Tuning a minibinder against a CopG family regulator

The starting design is a 71-residue minibinder that lays one strand alongside a strand of its target, a bacterial CopG family transcriptional regulator. Two helices and their connecting loop cover the neighbouring surface.

Target sequence: MQTLHQMPATTDMEVTSIRLERELKEKLKELAGGQGYQALIRGVLWDYIDQRQTSPTQKRISPEQIRASVTATAQRNESCALTGKSIRSQESMLLGLTTNGDWVPLSVGSF

Starting binder: SSSSSSGEFEFRFRLPKGSSPEELAEAAAEFLESLIELYERDPGRITREQFEEILRAAIAVLEAFLRRLRS

Predicted complex (target, then binder):
Amino acid sequence: MQTLHQMPATTDMEVTSIRLERELKEKLKELAGGQGYQALIRGVLWDYIDQRQTSPTQKRISPEQIRASVTATAQRNESCALTGKSIRSQESMLLGLTTNGDWVPLSVGSF
Amino acid sequence: SSSSSSGEFEFRFRLPKGSSPEELAEAAAEFLESLIELYERDPGRITREQFEEILRAAIAVLEAFLRRLRS
């Protein structure tokens, strides 16, 4: 098992300058507290990348591949197999059974 | 989203138009097998209550189909 999005070693970091609105920066510093807002920012960016690399286009299916669907409550973060839309834990979703026998998460209203 | 209320529950089961009773029974069996396997292999995916609710919905769908066969 590999965790490629883990925080890299210090020697693999580069300095990149990004302009942020003053209010945004201050809110990030408040949320991060003593842990440092730079670490918070890196975590958020890695979550965003991880979400996109596993969600939007990798597992898209067509509606014809869904042979049954049922209402469910997400017990963990998921991504809609039709649209790539994020589904947060505790949100209503559908579980679709594909023609291959796989279960896939679907956002409400996706089909 | 109470388990005692199934009015908000959506269950959709796709079959080709003109499917025989044998085809429906096979599809229902595959669905139930897949649902049981999901619950056994990934028990954190749905709660016990949701599992039971889905089973009841499958029964209701089959009952509706049987009613259509009589007409």

Binder residues E10, R12 and R14 pair their backbones with target T71, S69 and R67. The binder's first helix gathers F31, S34, L35 and L38 around target W103, while its second brings Q50 to target T73 and I54 to target V70.

All structures and outcomes here are computed predictions, not measurements. Each step mutates the incumbent, the best binder so far, and is compared with it.

1. Problem: What happens with R to A at position 12 and G to K at position 44? Solution: Predicted affinity decreases, so the incumbent stays. Alanine keeps the backbone hydrogen bond to target S69 but loses arginine's contact with target F111. Loop position 44 only grazes the target either way. The lost packing may matter, but neither mutation is tested alone.

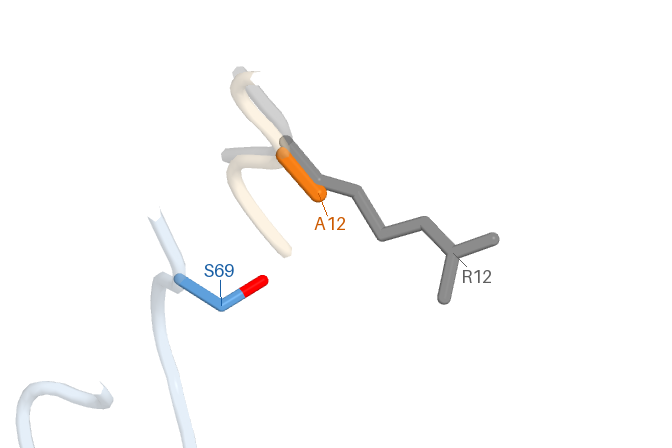
R to A at position 12 beside target S69, with the old side chain gray, the new one orange and the target blue. Each close-up shows one of several predicted models, with close polar atoms joined by dashes; the text follows the consensus of the predictions, so the two can differ.

2. Problem: How does the binder fare with D to E at position 42 and Q to Y at position 50? Solution: It underperforms badly in silico and is dropped. In the incumbent, D42 forms a salt bridge with target R76, and Q50 hydrogen bonds to target T73. The variant cannot be placed reliably, so what the larger side chains do is unknown.

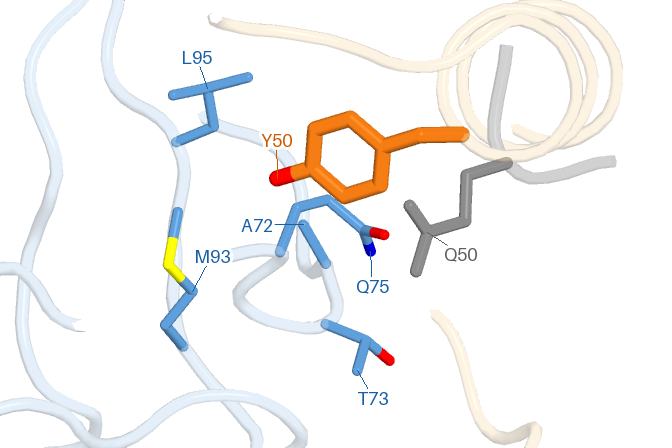
Q to Y at position 50, with target A72, T73, Q75, M93 and L95.

3. Problem: What about F to V at position 9 with T to S at position 47? Solution: Predicted affinity is essentially unchanged, and neither is kept. Phenylalanine rests against target V70 and T71, which the smaller valine only brushes, while position 47 stays at the fringe of target Q75. The ring appears dispensable, although small gains by binder R45 and Q50 could mask a cost.

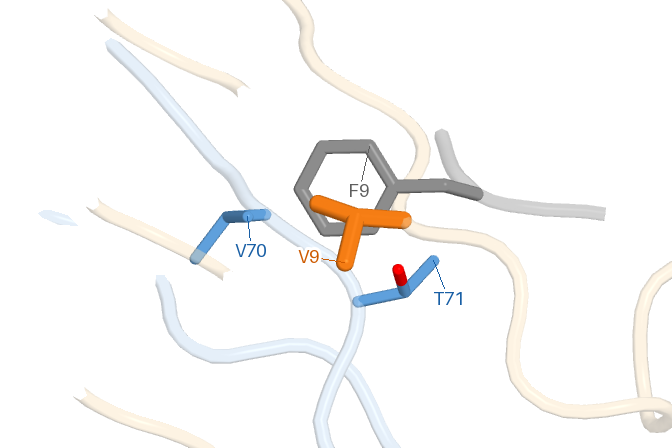
F to V at position 9, with target V70 and T71.

4. Problem: What follows from E to D at position 8 and D to G at position 42? Solution: The variant is expected to be a much weaker binder and is discarded. It has no dependable placement on the target. Glycine cannot form the salt bridge to target R76 and may loosen the loop. Both variants that alter D42 lose a reliable fit, suggesting that it matters, though each carries a second mutation.

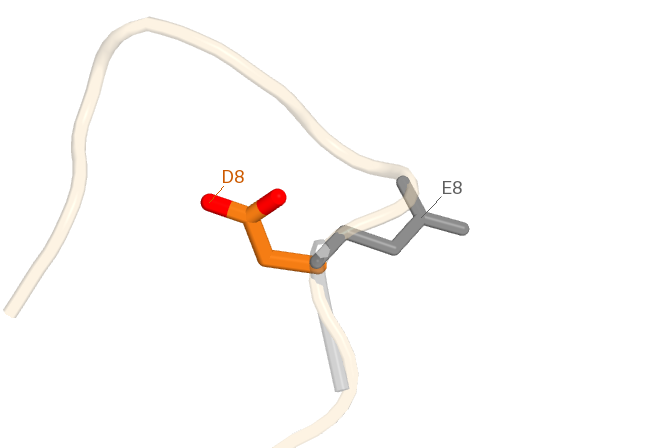
E to D at position 8, with no target residue near enough to draw.

5. Problem: What comes of R to N at position 14 and L to F at position 35? Solution: Predicted affinity increases, and both enter the incumbent. Asparagine preserves arginine's hydrogen bonds to the backbone of target I66 and R67. In the first helix, phenylalanine meets target W103 as leucine does, plausibly offering the tryptophan a broader, aromatic surface. Binder R12 loses its contact with target F111. This step cannot divide the credit.

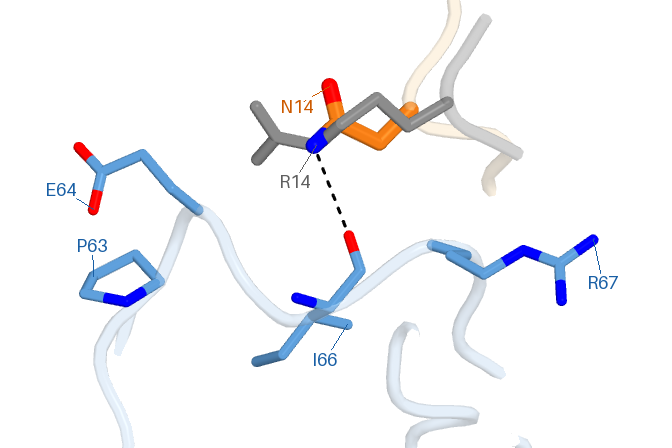
R to N at position 14, with target P63, E64, I66 and R67.

6. Problem: How do S to N at position 2 and R to M at position 45 fare? Solution: The pair outperforms the incumbent in silico and is carried forward. Position 2 makes no lasting contact. Binder R45 forms a salt bridge with target E78 but also sits near the positive target R76. Methionine lies against that arginine and keeps the contact with target L95. Relief from repulsion may outweigh the lost bridge. Binder S34 also gains a hydrogen bond to target W103.

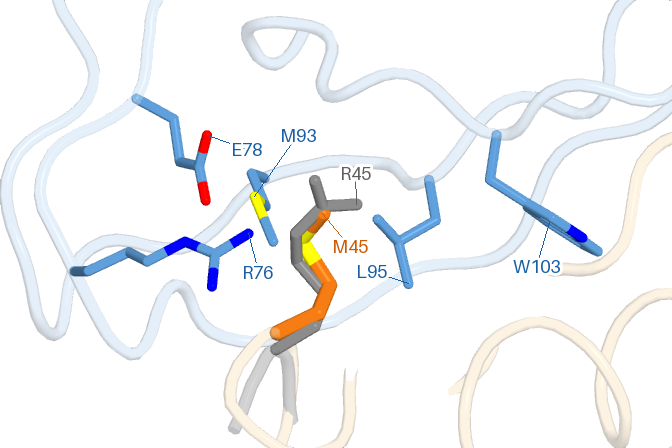
R to M at position 45, with target R76, E78, M93, L95 and W103.

7. Problem: What does F to V at position 9 do alone? Solution: Predicted affinity holds about level, and the incumbent stays. Here phenylalanine only skims target T71, and valine skims target V70 and T71. This strand position seems to ask little of its side chain.

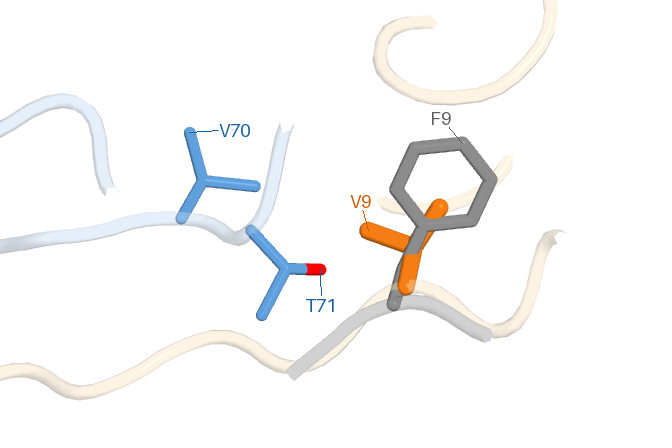
F to V at position 9, beside target V70 and T71.

8. Problem: What results from F to L at position 35 with M to F at position 45? Solution: Predicted affinity decreases sharply, and both are rejected. Leucine still meets target W103, but binder S34 loses its added hydrogen bond there. F45 reaches target E78 and P105 as well as R76 and L95. More contact need not mean a better fit: the rigid ring may suit the loop poorly, or the ring at position 35 may be missed.

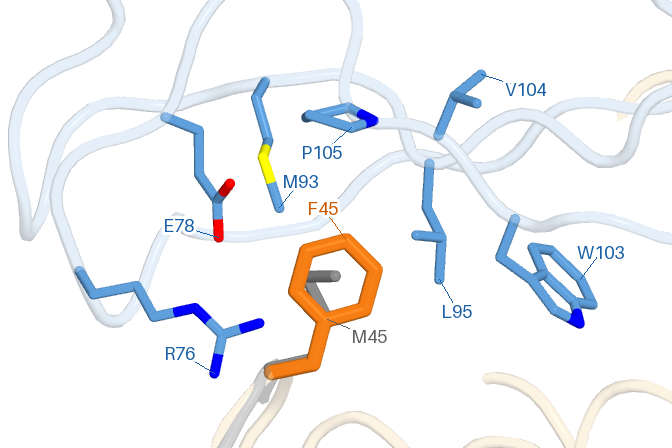
M to F at position 45, with target residues including R76, E78, L95 and P105.

9. Problem: And E to G at position 8 with F to L at position 35? Solution: This is expected to be a far weaker binder, so the incumbent stands. Position 8 loses a hydrogen bond to target T71. Leucine again touches target W103, and the added bond from binder S34 again disappears. The shared mutation casts suspicion on leucine without isolating it.

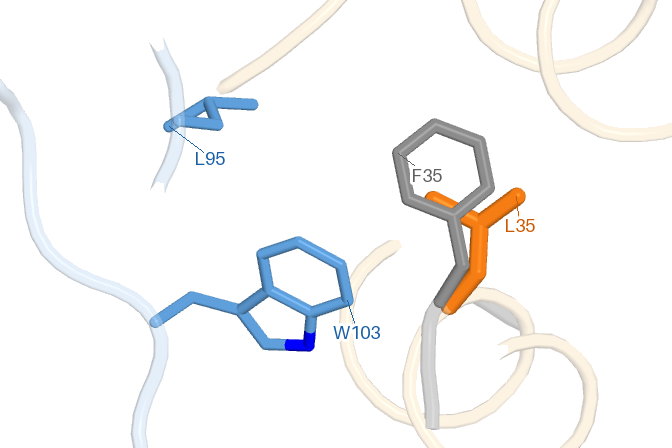
F to L at position 35, with target L95 and W103.

10. Problem: What is the effect of Q to E at position 50? Solution: Predicted affinity increases, and E50 joins the incumbent. Glutamine already touches target T73 and hydrogen bonds to its backbone. Glutamate keeps both contacts, adds a bond to the threonine's side chain and settles against target A72. Its carboxylate probably suits a site where both backbone and hydroxyl can donate hydrogen bonds. The gain comes despite binder S34 losing its added bond to target W103.

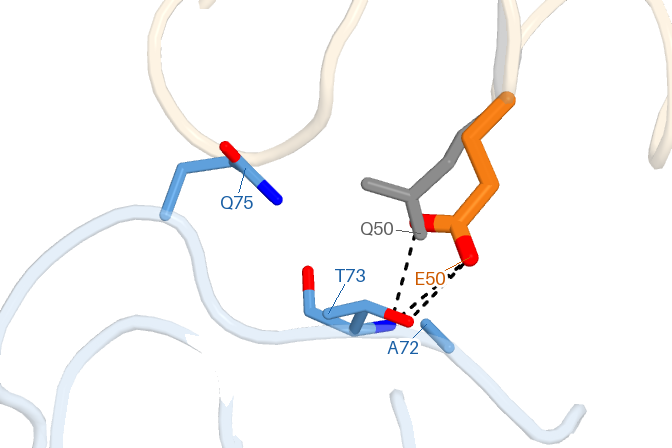
Q to E at position 50, with target A72, T73 and Q75.

11. Problem: What happens with E to G at position 8, F to Y at position 9 and L to Y at position 62? Solution: The trio outperforms the incumbent in silico, and all are kept. Positions 8 and 9 remain in glancing contact with the target strand around T71, and position 62, in the second helix, has no persistent partner on the target. The contacts do not explain this gain.

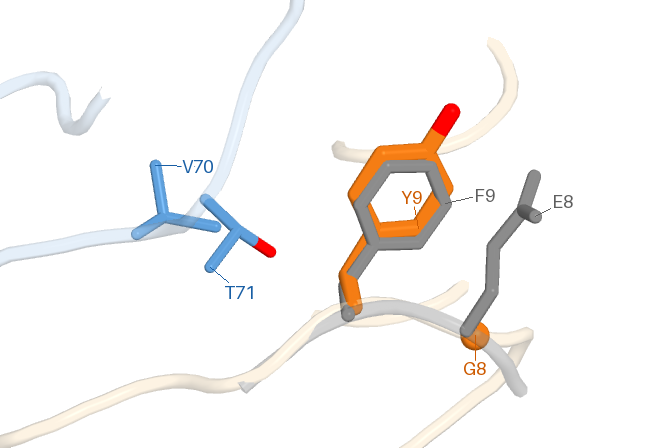
F to Y at position 9 and E to G at position 8, with target V70 and T71.

12. Problem: How does F to V at position 35 fare? Solution: Predicted affinity decreases steeply, and F35 stays. Valine still touches target W103, but binder T47 and E50 lose packing against target Q75 and T73. This single mutation shows that the position matters. A short, branched side chain probably covers the tryptophan less well, and valine is also less favorable in helices.

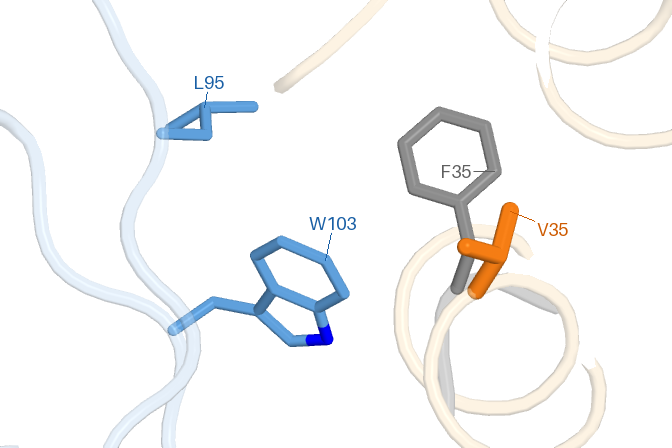
F to V at position 35, with target L95 and W103.

13. Problem: What about L to F at position 38? Solution: It roughly ties the incumbent in silico and is not adopted. Phenylalanine keeps leucine's contact with target W103 and also reaches target L95, while binder M45 gains a backbone hydrogen bond with target Q75. The additions bring no clear benefit, so leucine appears sufficient.

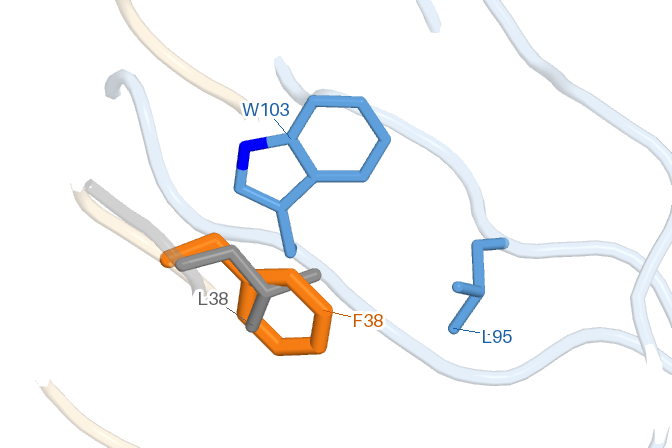
L to F at position 38, with target L95 and W103.

14. Problem: What follows from F to I at position 11 and F to L at position 35? Solution: A weaker binder is expected, and the incumbent remains. Position 11 still contacts target V70, and position 35 still contacts target W103. Both trade a ring for a smaller aliphatic group, which may bury less surface, but their effects cannot be separated.

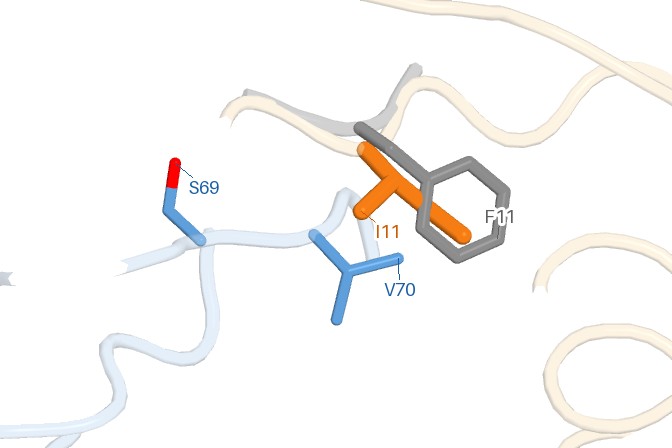
F to I at position 11, with target S69 and V70.

15. Problem: What comes of F to D at position 35 with L to F at position 38? Solution: The pair underperforms heavily in silico and is set aside. Aspartate scarcely reaches target W103, and binder E50 loses a hydrogen bond to target T73. F38 meets target L95 and W103, as in step 13. Since that mutation alone is about neutral, the likely cause is a small, charged group replacing a ring in a hydrophobic patch.

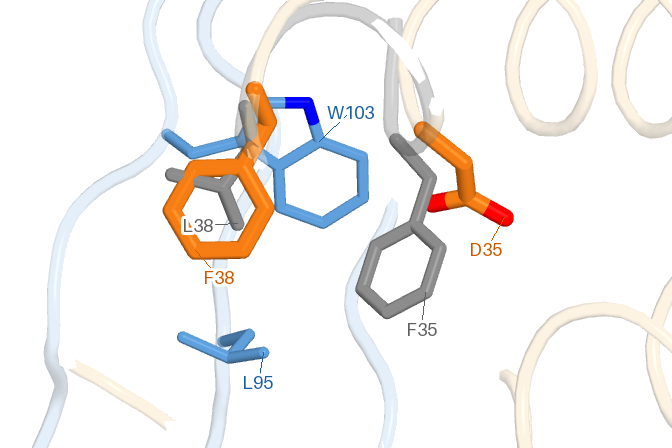
L to F at position 38 and F to D at position 35, with target L95 and W103.

16. Problem: What does I to M at position 54 do? Solution: Predicted affinity decreases greatly, so isoleucine stays. Both residues contact target V70, but with methionine, binder E50 loses its packing against target A72 and T73 and gains a hydrogen bond to target Q75. Isoleucine's compact, branched shape may seat the second helix in a way that the longer, flexible methionine cannot.

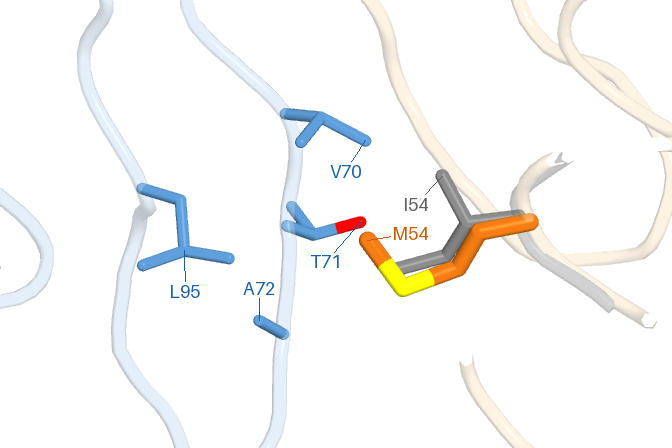
I to M at position 54, with target V70, T71, A72 and L95.

The best design is the incumbent from step 11, expected to be a far stronger binder than the start. Its new residues are N2, G8, Y9, N14, F35, M45, E50 and Y62.

Final binder: SNSSSSGGYEFRFNLPKGSSPEELAEAAAEFLESFIELYERDPGMITREEFEEILRAAIAVYEAFLRRLRS

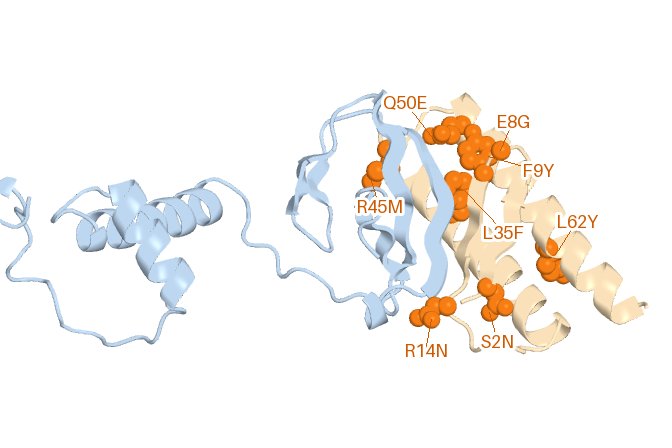
The final complex, with the target pale blue, the binder pale orange and side chains that differ from the start as orange spheres.

So what does this target want? The predictions favor a binder strand that pairs through positions 10, 12 and 14, with F11 and F13 against target V70 and A68. Around target W103 they favor a hydrophobic helix face, with phenylalanine at binder position 35, supported by F31 and L38. The second helix does best with glutamate at 50 for target T73 and isoleucine at 54 for target V70. On evidence from paired mutations, the loop prefers aspartate at 42 and a neutral, flexible methionine at 45 near target R76. Binder E30 keeps its salt bridge to target R67, though its value is untested.

The predictions discourage smaller or charged residues at 35 and methionine at 54. Less certainly, they argue against replacing D42, or placing a positive charge or a ring at 45.